# Tuning a minibinder against SlyD

The target was SlyD from Thiohalophilus, an FKBP-type peptidyl-prolyl cis-trans isomerase.

Target sequence: MAEERVEKNRIVTFVYTITDESGEVLEQSDIPHDYVHDQDERMFPKVIRALEGHQVGDVVKVTLTPEEGFGQYDPGLTFSDALKNVPREYQRLGAEATFQDAAGESVTMRVSRIEDGRIEFDGNPPFVGKTVVFIINIIGIRDASGQGSGTGQPVGDPAQKRTLN

Starting binder, 80 residues: MERLILSIEFPNVRVYVYRDEDGEYYADIYVREGDDDDDPENARWRMRRVKITKAQVNLLFIFQYSEEYILLIAYKLLNQ

The predicted pose of the binder on its target:
């Protein structure tokens, strides 16, 4: 097998697991993600740097602080109420409810805690505000196409994930 | 001139991320409103363009295959 390594202008295909600092899995994706190494602004910079020079089959661990990764927790996106005020169908962790804020905007939140007769809803993603370990499995490396995008149109199409200009 | 760098589409949320010539990022966010599930031709969309950070682009990219997470991110962006 050729010595295909992660380097500038190569398309890297990966799957990932996100854990907290203790190693507890917070999220896992088996859906391949593609990025163009060293040019793809959509990817976390610390992960791009950590993947340089690696090969297919390598597993690379990258620790991201909230500042480096998923951002700061926003306590303004939380709401709590007495459990008795909430319909029973929403009285479970992970249940979704849609509320209207003071401006009349719809806000979807997820039950994050049920304790001591109270229920908390949280509109933050589950790992925002946490230091996480991003575990990358590299499953493909190929040269970027010299043929351009091939579509010539703005796209909302999953196929565009191969080649963004 | 701005360019499209990420496109995410689900039945209840659509997000299109652009970068302009000055290096700023924007998201065009569409979130489906109302109880139009049984009449898709009358679906209403709340649409707004929001200036976003690179960290928010990274967040959208990594969760682009999860409608649940994309909805949470979209609502947060619409309320900032």
């Amino acid at each position: 097998m050729a010595e295909e390594r992660v380097e500038k202008n190569r398309i890297v295909t990966f799957v990932y697991t996100i854990t907290d600092e203790s190693g507890e899995v917070l999220e896992q994706s088996d859906i391949p993600h593609d990025y163009v190494h060293d040019q793809d602004e959509r990817m976390f910079p610390k992960v791009i740097r950590a993947l340089e020079g690696h090969q297919v089959g390598d597993v690379v661990k990258v620790t991201l602080t909230p500042e480096e990764g998923f951002g700061q927790y926003d306590p303004g996106l939380t709401f709590s109420d007495a459990l008795k005020n909430v319909p029973r169908e929403y009285q479970r962790l992970g249940a979704e409810a849609t509320f209207q804020d003071a401006a009349g905007e719809s806000v979807t939140m997820r039950v994050s805690r049920i304790e001591d007769g109270r229920i908390e809803f949280d509109g933050n993603p589950p790992f925002v505000g946490k230091t996480v370990v991003f575990i990358i499995n590299i499953i493909g490396i190929r040269d970027a196409s010299g043929q351009g995008s091939g579509t010539g149109q703005p796209v909302g199409d999953p196929a565009q994930k191969r080649t963004l200009n | 001139m701005e360019r499209l760098i990420l496109s995410i589409e689900f039945p209840n949320v659509r997000v299109y991320v652009y970068r302009d010539e000055d290096g700023e990022y924007y998201a065009d966010i569409y979130v489906r409103e109302g109880d139009d599930d049984d009449d898709p031709e009358n679906a209403r969309w709340r649409m707004r363009r929001v200036k976003i950070t690179k960290a928010q682009v990274n967040l959208l990219f990594i969760f682009q295959y999860s409608e649940e997470y994309i909805l949470l991110i979209a609502y947060k962006l619409l309320n900032q």

The site on SlyD centered on an aromatic pocket formed by Phe14, Tyr16, Phe44, Phe70 and Phe134. Around it lay the Glu41–Met43 loop, the stretch from Pro66 to Gly69, and an edge formed by Ile31 and His33. The binder laid its first helix across the pocket, with its strands and second helix making the flanking contacts.

All structures and substitution effects here came from computational prediction, not measurement. Each trial started from the best design so far, called the parent sequence.

## The first helix and the target's Glu41 loop

Trial 1 was V57T/N58L/Y65E. Binder Val57 had rested against target Arg42, while binder Asn58 hydrogen-bonded to the backbone of target Glu41 and Arg42 and touched Phe44. Binder Tyr65 had covered target Ile31 and His33. Honestly, the mutant looked like a big step backward in predicted binding. No reliable binding mode emerged. Losing the asparagine's hydrogen bonds and putting a charge beside target Ile31 were both plausible causes, but the trial could not separate them.

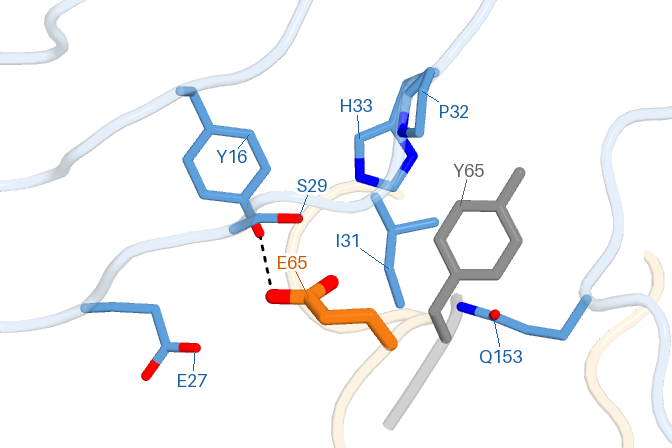
Y65E near target Ile31, Pro32 and His33, with the old side chain gray, the new one orange and target residues blue. The close-ups each come from a single predicted structure, whose polar contacts are dashed; some don't hold up in repeat predictions, and the text doesn't count them.

Trial 2 was I5H/F61A/F63A. Binder Ile5 had contacted target Glu41 and Arg42, binder Phe61 lay against target His33, Arg42 and Met43, and binder Phe63 met target Ile18 and Phe127. Swapped into the parent sequence, these substitutions severely impaired predicted binding. The binder could not be placed with confidence. Removing both rings probably stripped away much of the helix's hydrophobic face, although the histidine may have contributed.

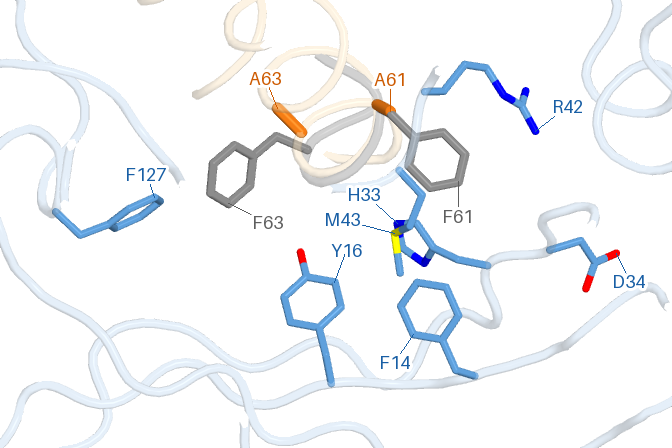
F61A and F63A, with the variant laid onto the earlier pose, near target His33, Arg42, Met43 and Phe127.

Trial 3 was R19K, at a binder strand arginine that had formed a salt bridge with target Glu41. Predicted affinity was retained, and the parent sequence stayed as it was. Lysine kept the bridge and the packing, though binder Leu6 lost touch with target Arg42. Either positive side chain seemed able to pair with the glutamate.

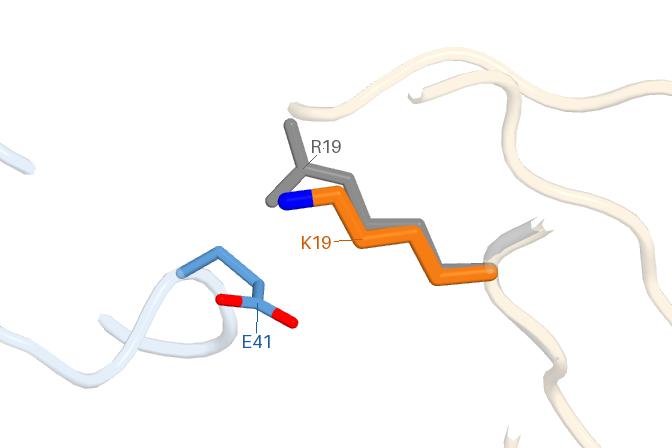
R19K beside target Glu41, with the old binder laid onto the new pose.

Trial 4 was S7D, at a binder serine with no consistent target partner. With it applied, binding was expected to persist about unchanged, and it was not kept. The aspartate only grazed target Lys161, and in a shifted pose binder Ile5 replaced Leu6 in packing against target Arg42. The position was probably too peripheral for the charge to matter.

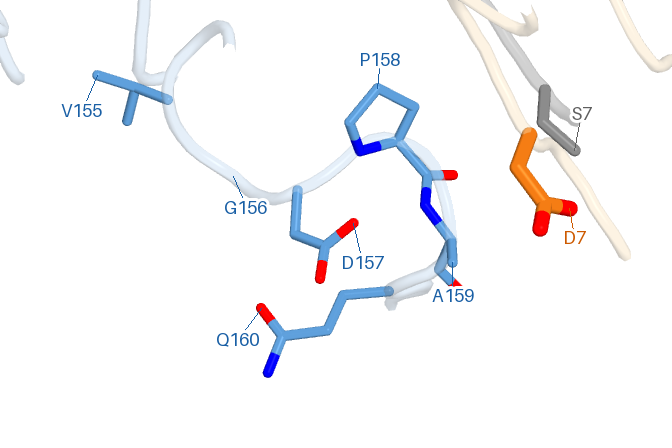
S7D near target residues Val155 through Gln160.

## Around the rim of the pocket

Trial 5 was L59Q, at a binder leucine that had leaned on target Phe70. Edited this way, the binder was predicted to bind more strongly, and it became the parent sequence. Glutamine kept that contact and added a hydrogen bond to the backbone of target Gly69, while binder Ile62 also reached target Phe70. Glutamine likely suited this rim because its methylenes could lie against the ring while its amide satisfied a backbone group.

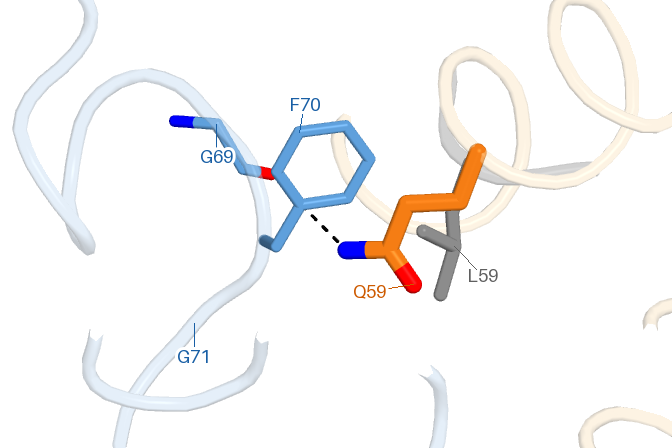
L59Q beside target Gly69, Phe70 and Gly71.

Trial 6 was N58Y/L72A/Y75M. Binder Asn58 had held the backbone of target Glu41 and Arg42. On the binder's second helix, Leu72 had brushed target Thr108 and Tyr75 had rested on it. This mutant looked like a major step backward in the prediction.

The new tyrosine lay along target Arg42 through Pro45 without the old hydrogen bonds. Binder Ala72 met target Val107 and Thr108, and binder Met75 skimmed target Glu105 and Ser106. The pose shifted, separating binder Lys54 from target Glu41 and binder Arg46 from target Glu105. The bulky ring may have disrupted the polar contacts with the loop, but it was never tested alone.

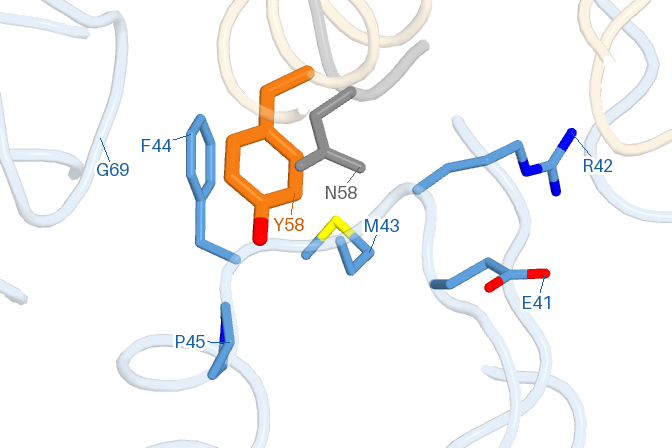
N58Y alongside target Glu41 through Pro45.

Trial 7 was Y65F, which removed the hydroxyl from the binder ring lying on target Ile31 and His33. Swapped into the parent sequence, it did not appreciably alter modelled binding and was not adopted. Phenylalanine made the same contacts, suggesting that the hydroxyl was dispensable.

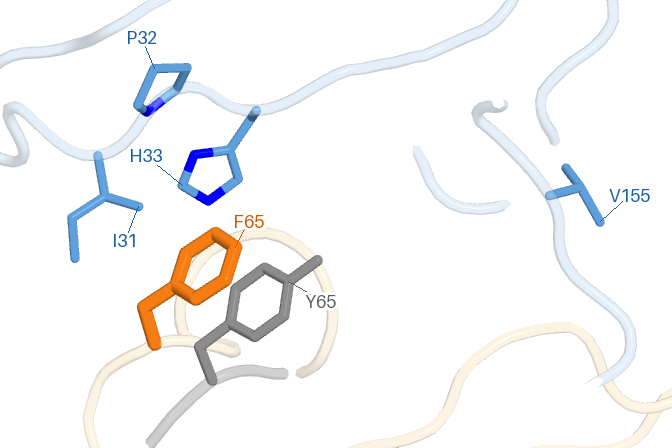
Y65F beside target Ile31, Pro32 and His33.

Trial 8 was A55N, at a binder alanine just within reach of target Gly69. Computed affinity held level, so alanine stayed. Asparagine hydrogen-bonded to the backbone of target Glu67, and the pose shifted. The new bond may merely have replaced one with water.

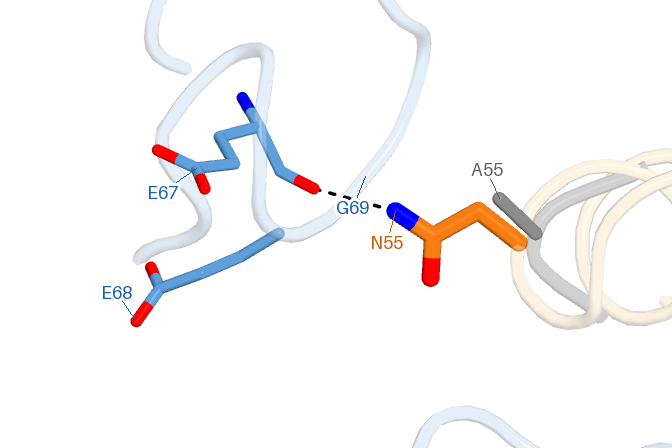
A55N near target Glu67, Glu68 and Gly69.

Trial 9 was Q59N, shortening the binder glutamine that had engaged target Gly69 and Phe70. With this substitution, binding was expected to weaken. Asparagine still touched Phe70, and the shifted pose brought binder Phe61 against target His33, but the bond to Gly69 was gone. An amide apparently needed glutamine's extra methylene to reach that backbone.

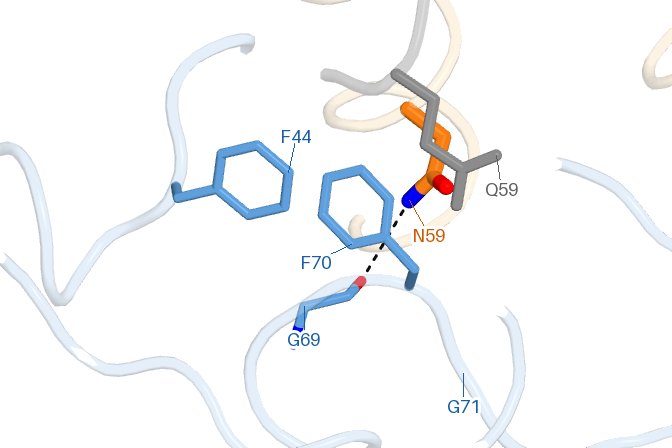
Q59N near target Phe44, Gly69 and Phe70.

## The pocket floor and the target's His33 edge

Trial 10 was F61S/I62Y/Q64L. Binder Phe61 had covered target Arg42 and Met43, and binder Gln64 had lightly touched target His33. Binder Ile62 had sat among the pocket's aromatic rings, its backbone hydrogen-bonded to target Tyr16 and His33. So edited, the binder was predicted to bind far less strongly. No dependable pose remained to inspect. Tyrosine may have overfilled the pocket while serine gave up neighboring packing, though neither effect was isolated.

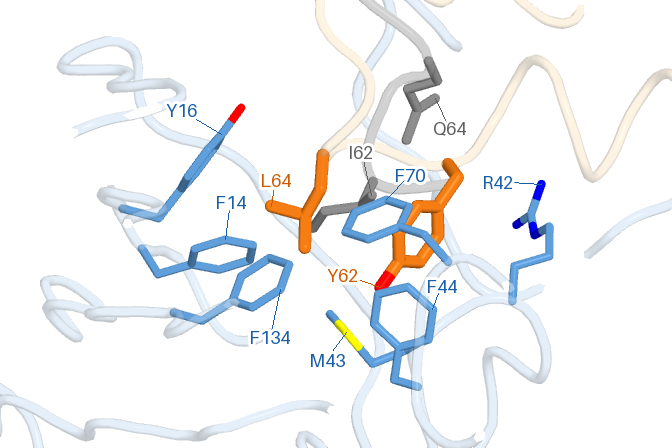
I62Y and Q64L with target Phe14, Tyr16, Phe44, Phe70 and Phe134.

Trial 11 was E9V/V57E/Y65S. Binder Glu9 had lacked a steady partner, binder Val57 had touched target Arg42, and binder Tyr65 had lain over target Ile31 and His33. Frankly, the prediction made this mutant look like a large step backward. Its placement was uncertain, so contacts could not explain the result. As in trial 1, binder positions 57 and 65 changed together, and lost packing at either could have mattered.

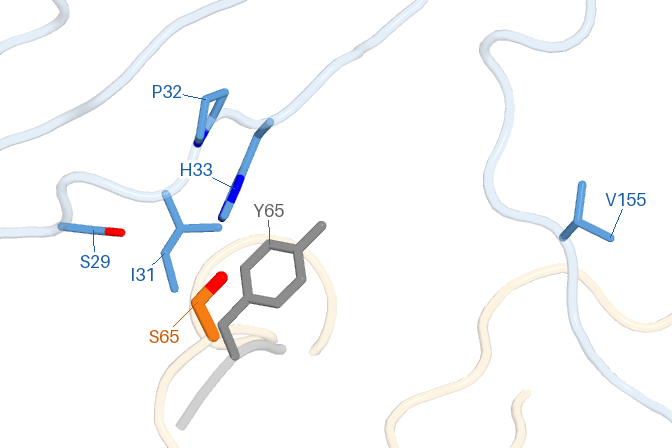
Y65S near target Ser29, Ile31, Pro32 and His33.

Trial 12 was Y65D alone, replacing the same binder ring over target Ile31 and His33. Introduced into the parent sequence, it impaired predicted binding. Aspartate still touched both residues and even hydrogen-bonded to His33. A small, charged group probably covered this partly hydrophobic edge less well than a ring, and was costlier to pull out of water.

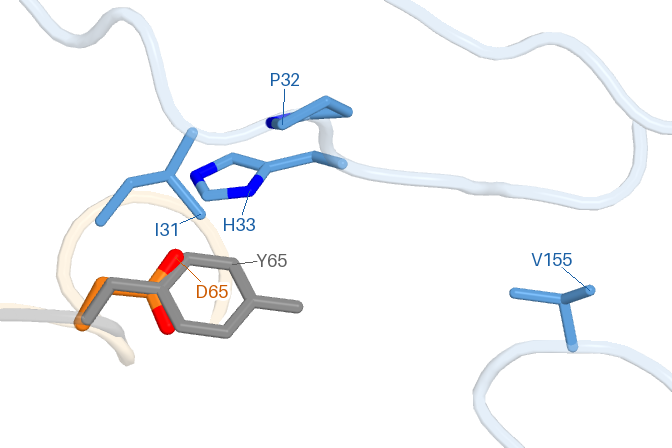
Y65D beside target Ile31, Pro32 and His33.

## The binder's strands and first helix

Trial 13 was S7V, at a binder serine that in this parent sequence had just brushed target Pro158. Predicted affinity was essentially retained, and serine stayed. Valine grazed target Ala159, binder Arg14 and Tyr30 picked up target Leu164, and binder Glu68 no longer sat near the like-charged target Glu96. As with aspartate, the position seemed to contribute little.

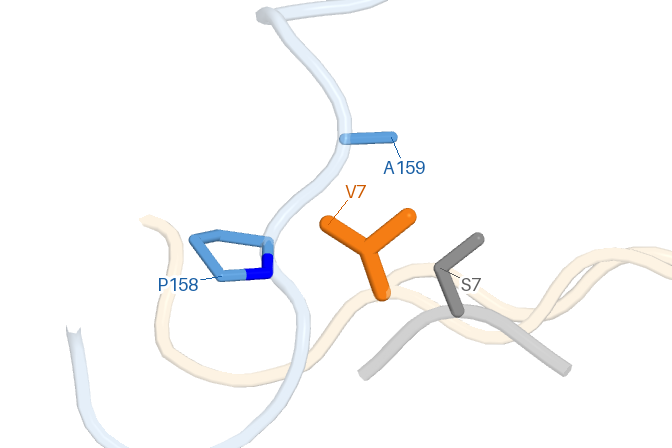
S7V near target Pro158 and Ala159.

Trial 14 repeated R19K, now alongside binder Gln59, with the arginine again paired with target Glu41. Binding was expected to persist much as before, and the substitution was not carried forward. Lysine again preserved the salt bridge, supporting the idea that the two residues were interchangeable here.

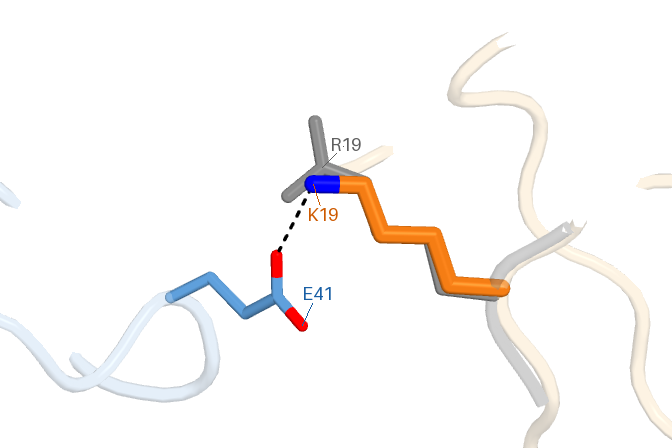
R19K next to target Glu41.

Trial 15 was I5Q/R19Y/Q59H. Binder Ile5 and Arg19 had both contacted target Glu41, and binder Gln59 had engaged target Gly69 and Phe70. With these substitutions, the binder was predicted to bind less strongly.

Binder Gln5 kept only a backbone hydrogen bond to target Arg42, and binder Tyr19 found no steady partner. The histidine touched target Phe70 and Pro125 and bonded to the backbone of Pro126 instead of Gly69. In the shifted pose, target Glu41 lost its salt bridge with binder Arg3 and its packing with binder Tyr25, while binder Lys54 traded its bond to that glutamate's backbone for a salt bridge. The thinner network there, the missing Gly69 bond, or both could have been responsible.

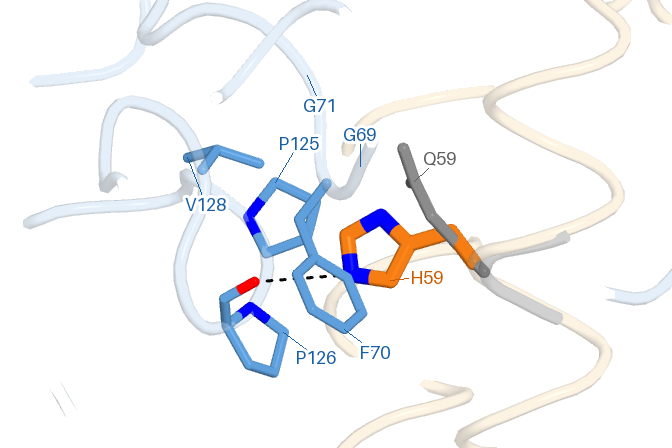
Q59H among target Gly69, Phe70, Pro125 and Pro126.

Trial 16 was A55Q/F63M/Y65H. Binder Ala55 had scarcely reached target Gly69, binder Phe63 had nestled against target Phe70, Pro126 and Phe127, and binder Tyr65 had covered target Ile31 and His33. Honestly, this mutant looked like an improvement in predicted binding, and it became the parent sequence.

Binder Gln55 hydrogen-bonded to the backbone of target Pro66, Glu67 and Gly69. Binder Met63 met target Glu27, Phe70 and Phe127, while binder His65 kept target Ile31. Elsewhere, binder Gln59 gained target Phe44, and binder Arg14 and Tyr30 gained target Leu164. Binder Leu6 and Tyr69 let go of target Arg42 and Glu27, respectively. Glutamine's longer reach may have achieved what asparagine had not at position 55, but no single substitution could be credited.

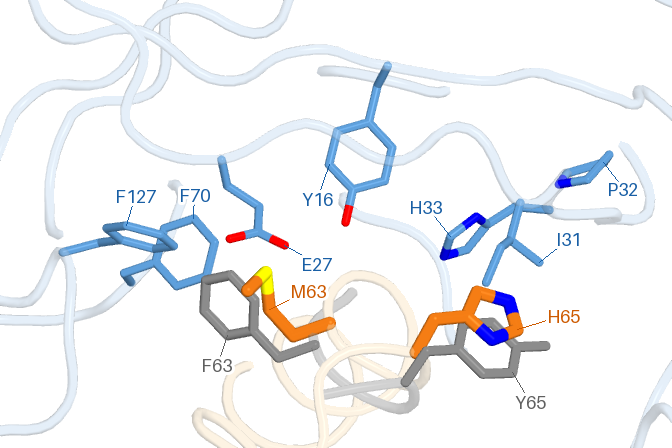
F63M and Y65H with target Glu27, Ile31, His33, Phe70 and Phe127.

## The interface as a whole

The best design came from trial 16. It carried A55Q/L59Q/F63M/Y65H and was predicted to bind better than the starting binder.

Final sequence: MERLILSIEFPNVRVYVYRDEDGEYYADIYVREGDDDDDPENARWRMRRVKITKQQVNQLFIMQHSEEYILLIAYKLLNQ

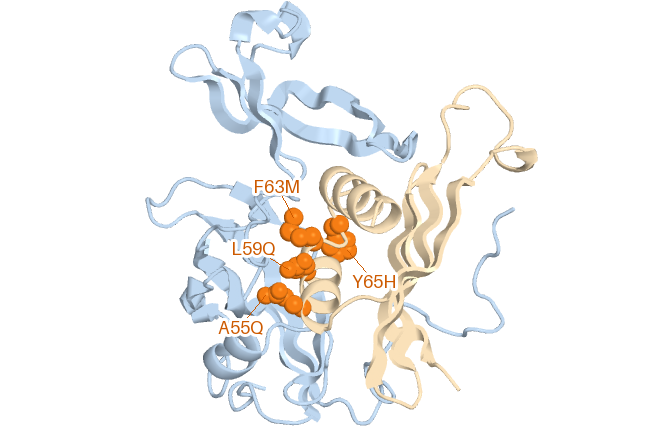
The whole final complex, with the target pale blue, the binder pale orange and side chains that differ from the start as orange spheres.

Overall, the predictions favored a helix with a hydrophobic center and polar flanks. Binder Ile62 filled the pocket, supported by Val57, Phe61 and a sizeable nonpolar residue at 63, either phenylalanine or methionine. Neutral amides at binder positions 55, 58 and 59 gripped the target's backbone, with glutamine at 59 the best supported by single substitutions. Binder position 65 favored a ring, position 19 accepted arginine or lysine opposite target Glu41, and position 7 was tolerant.

The predictions disfavored shortening binder Gln59 or putting aspartate at 65. They also went strongly against combinations that shrank binder Phe61, put tyrosine at 62, replaced Asn58 or made Val57 polar, so those looked best avoided, even though their individual costs remained unknown.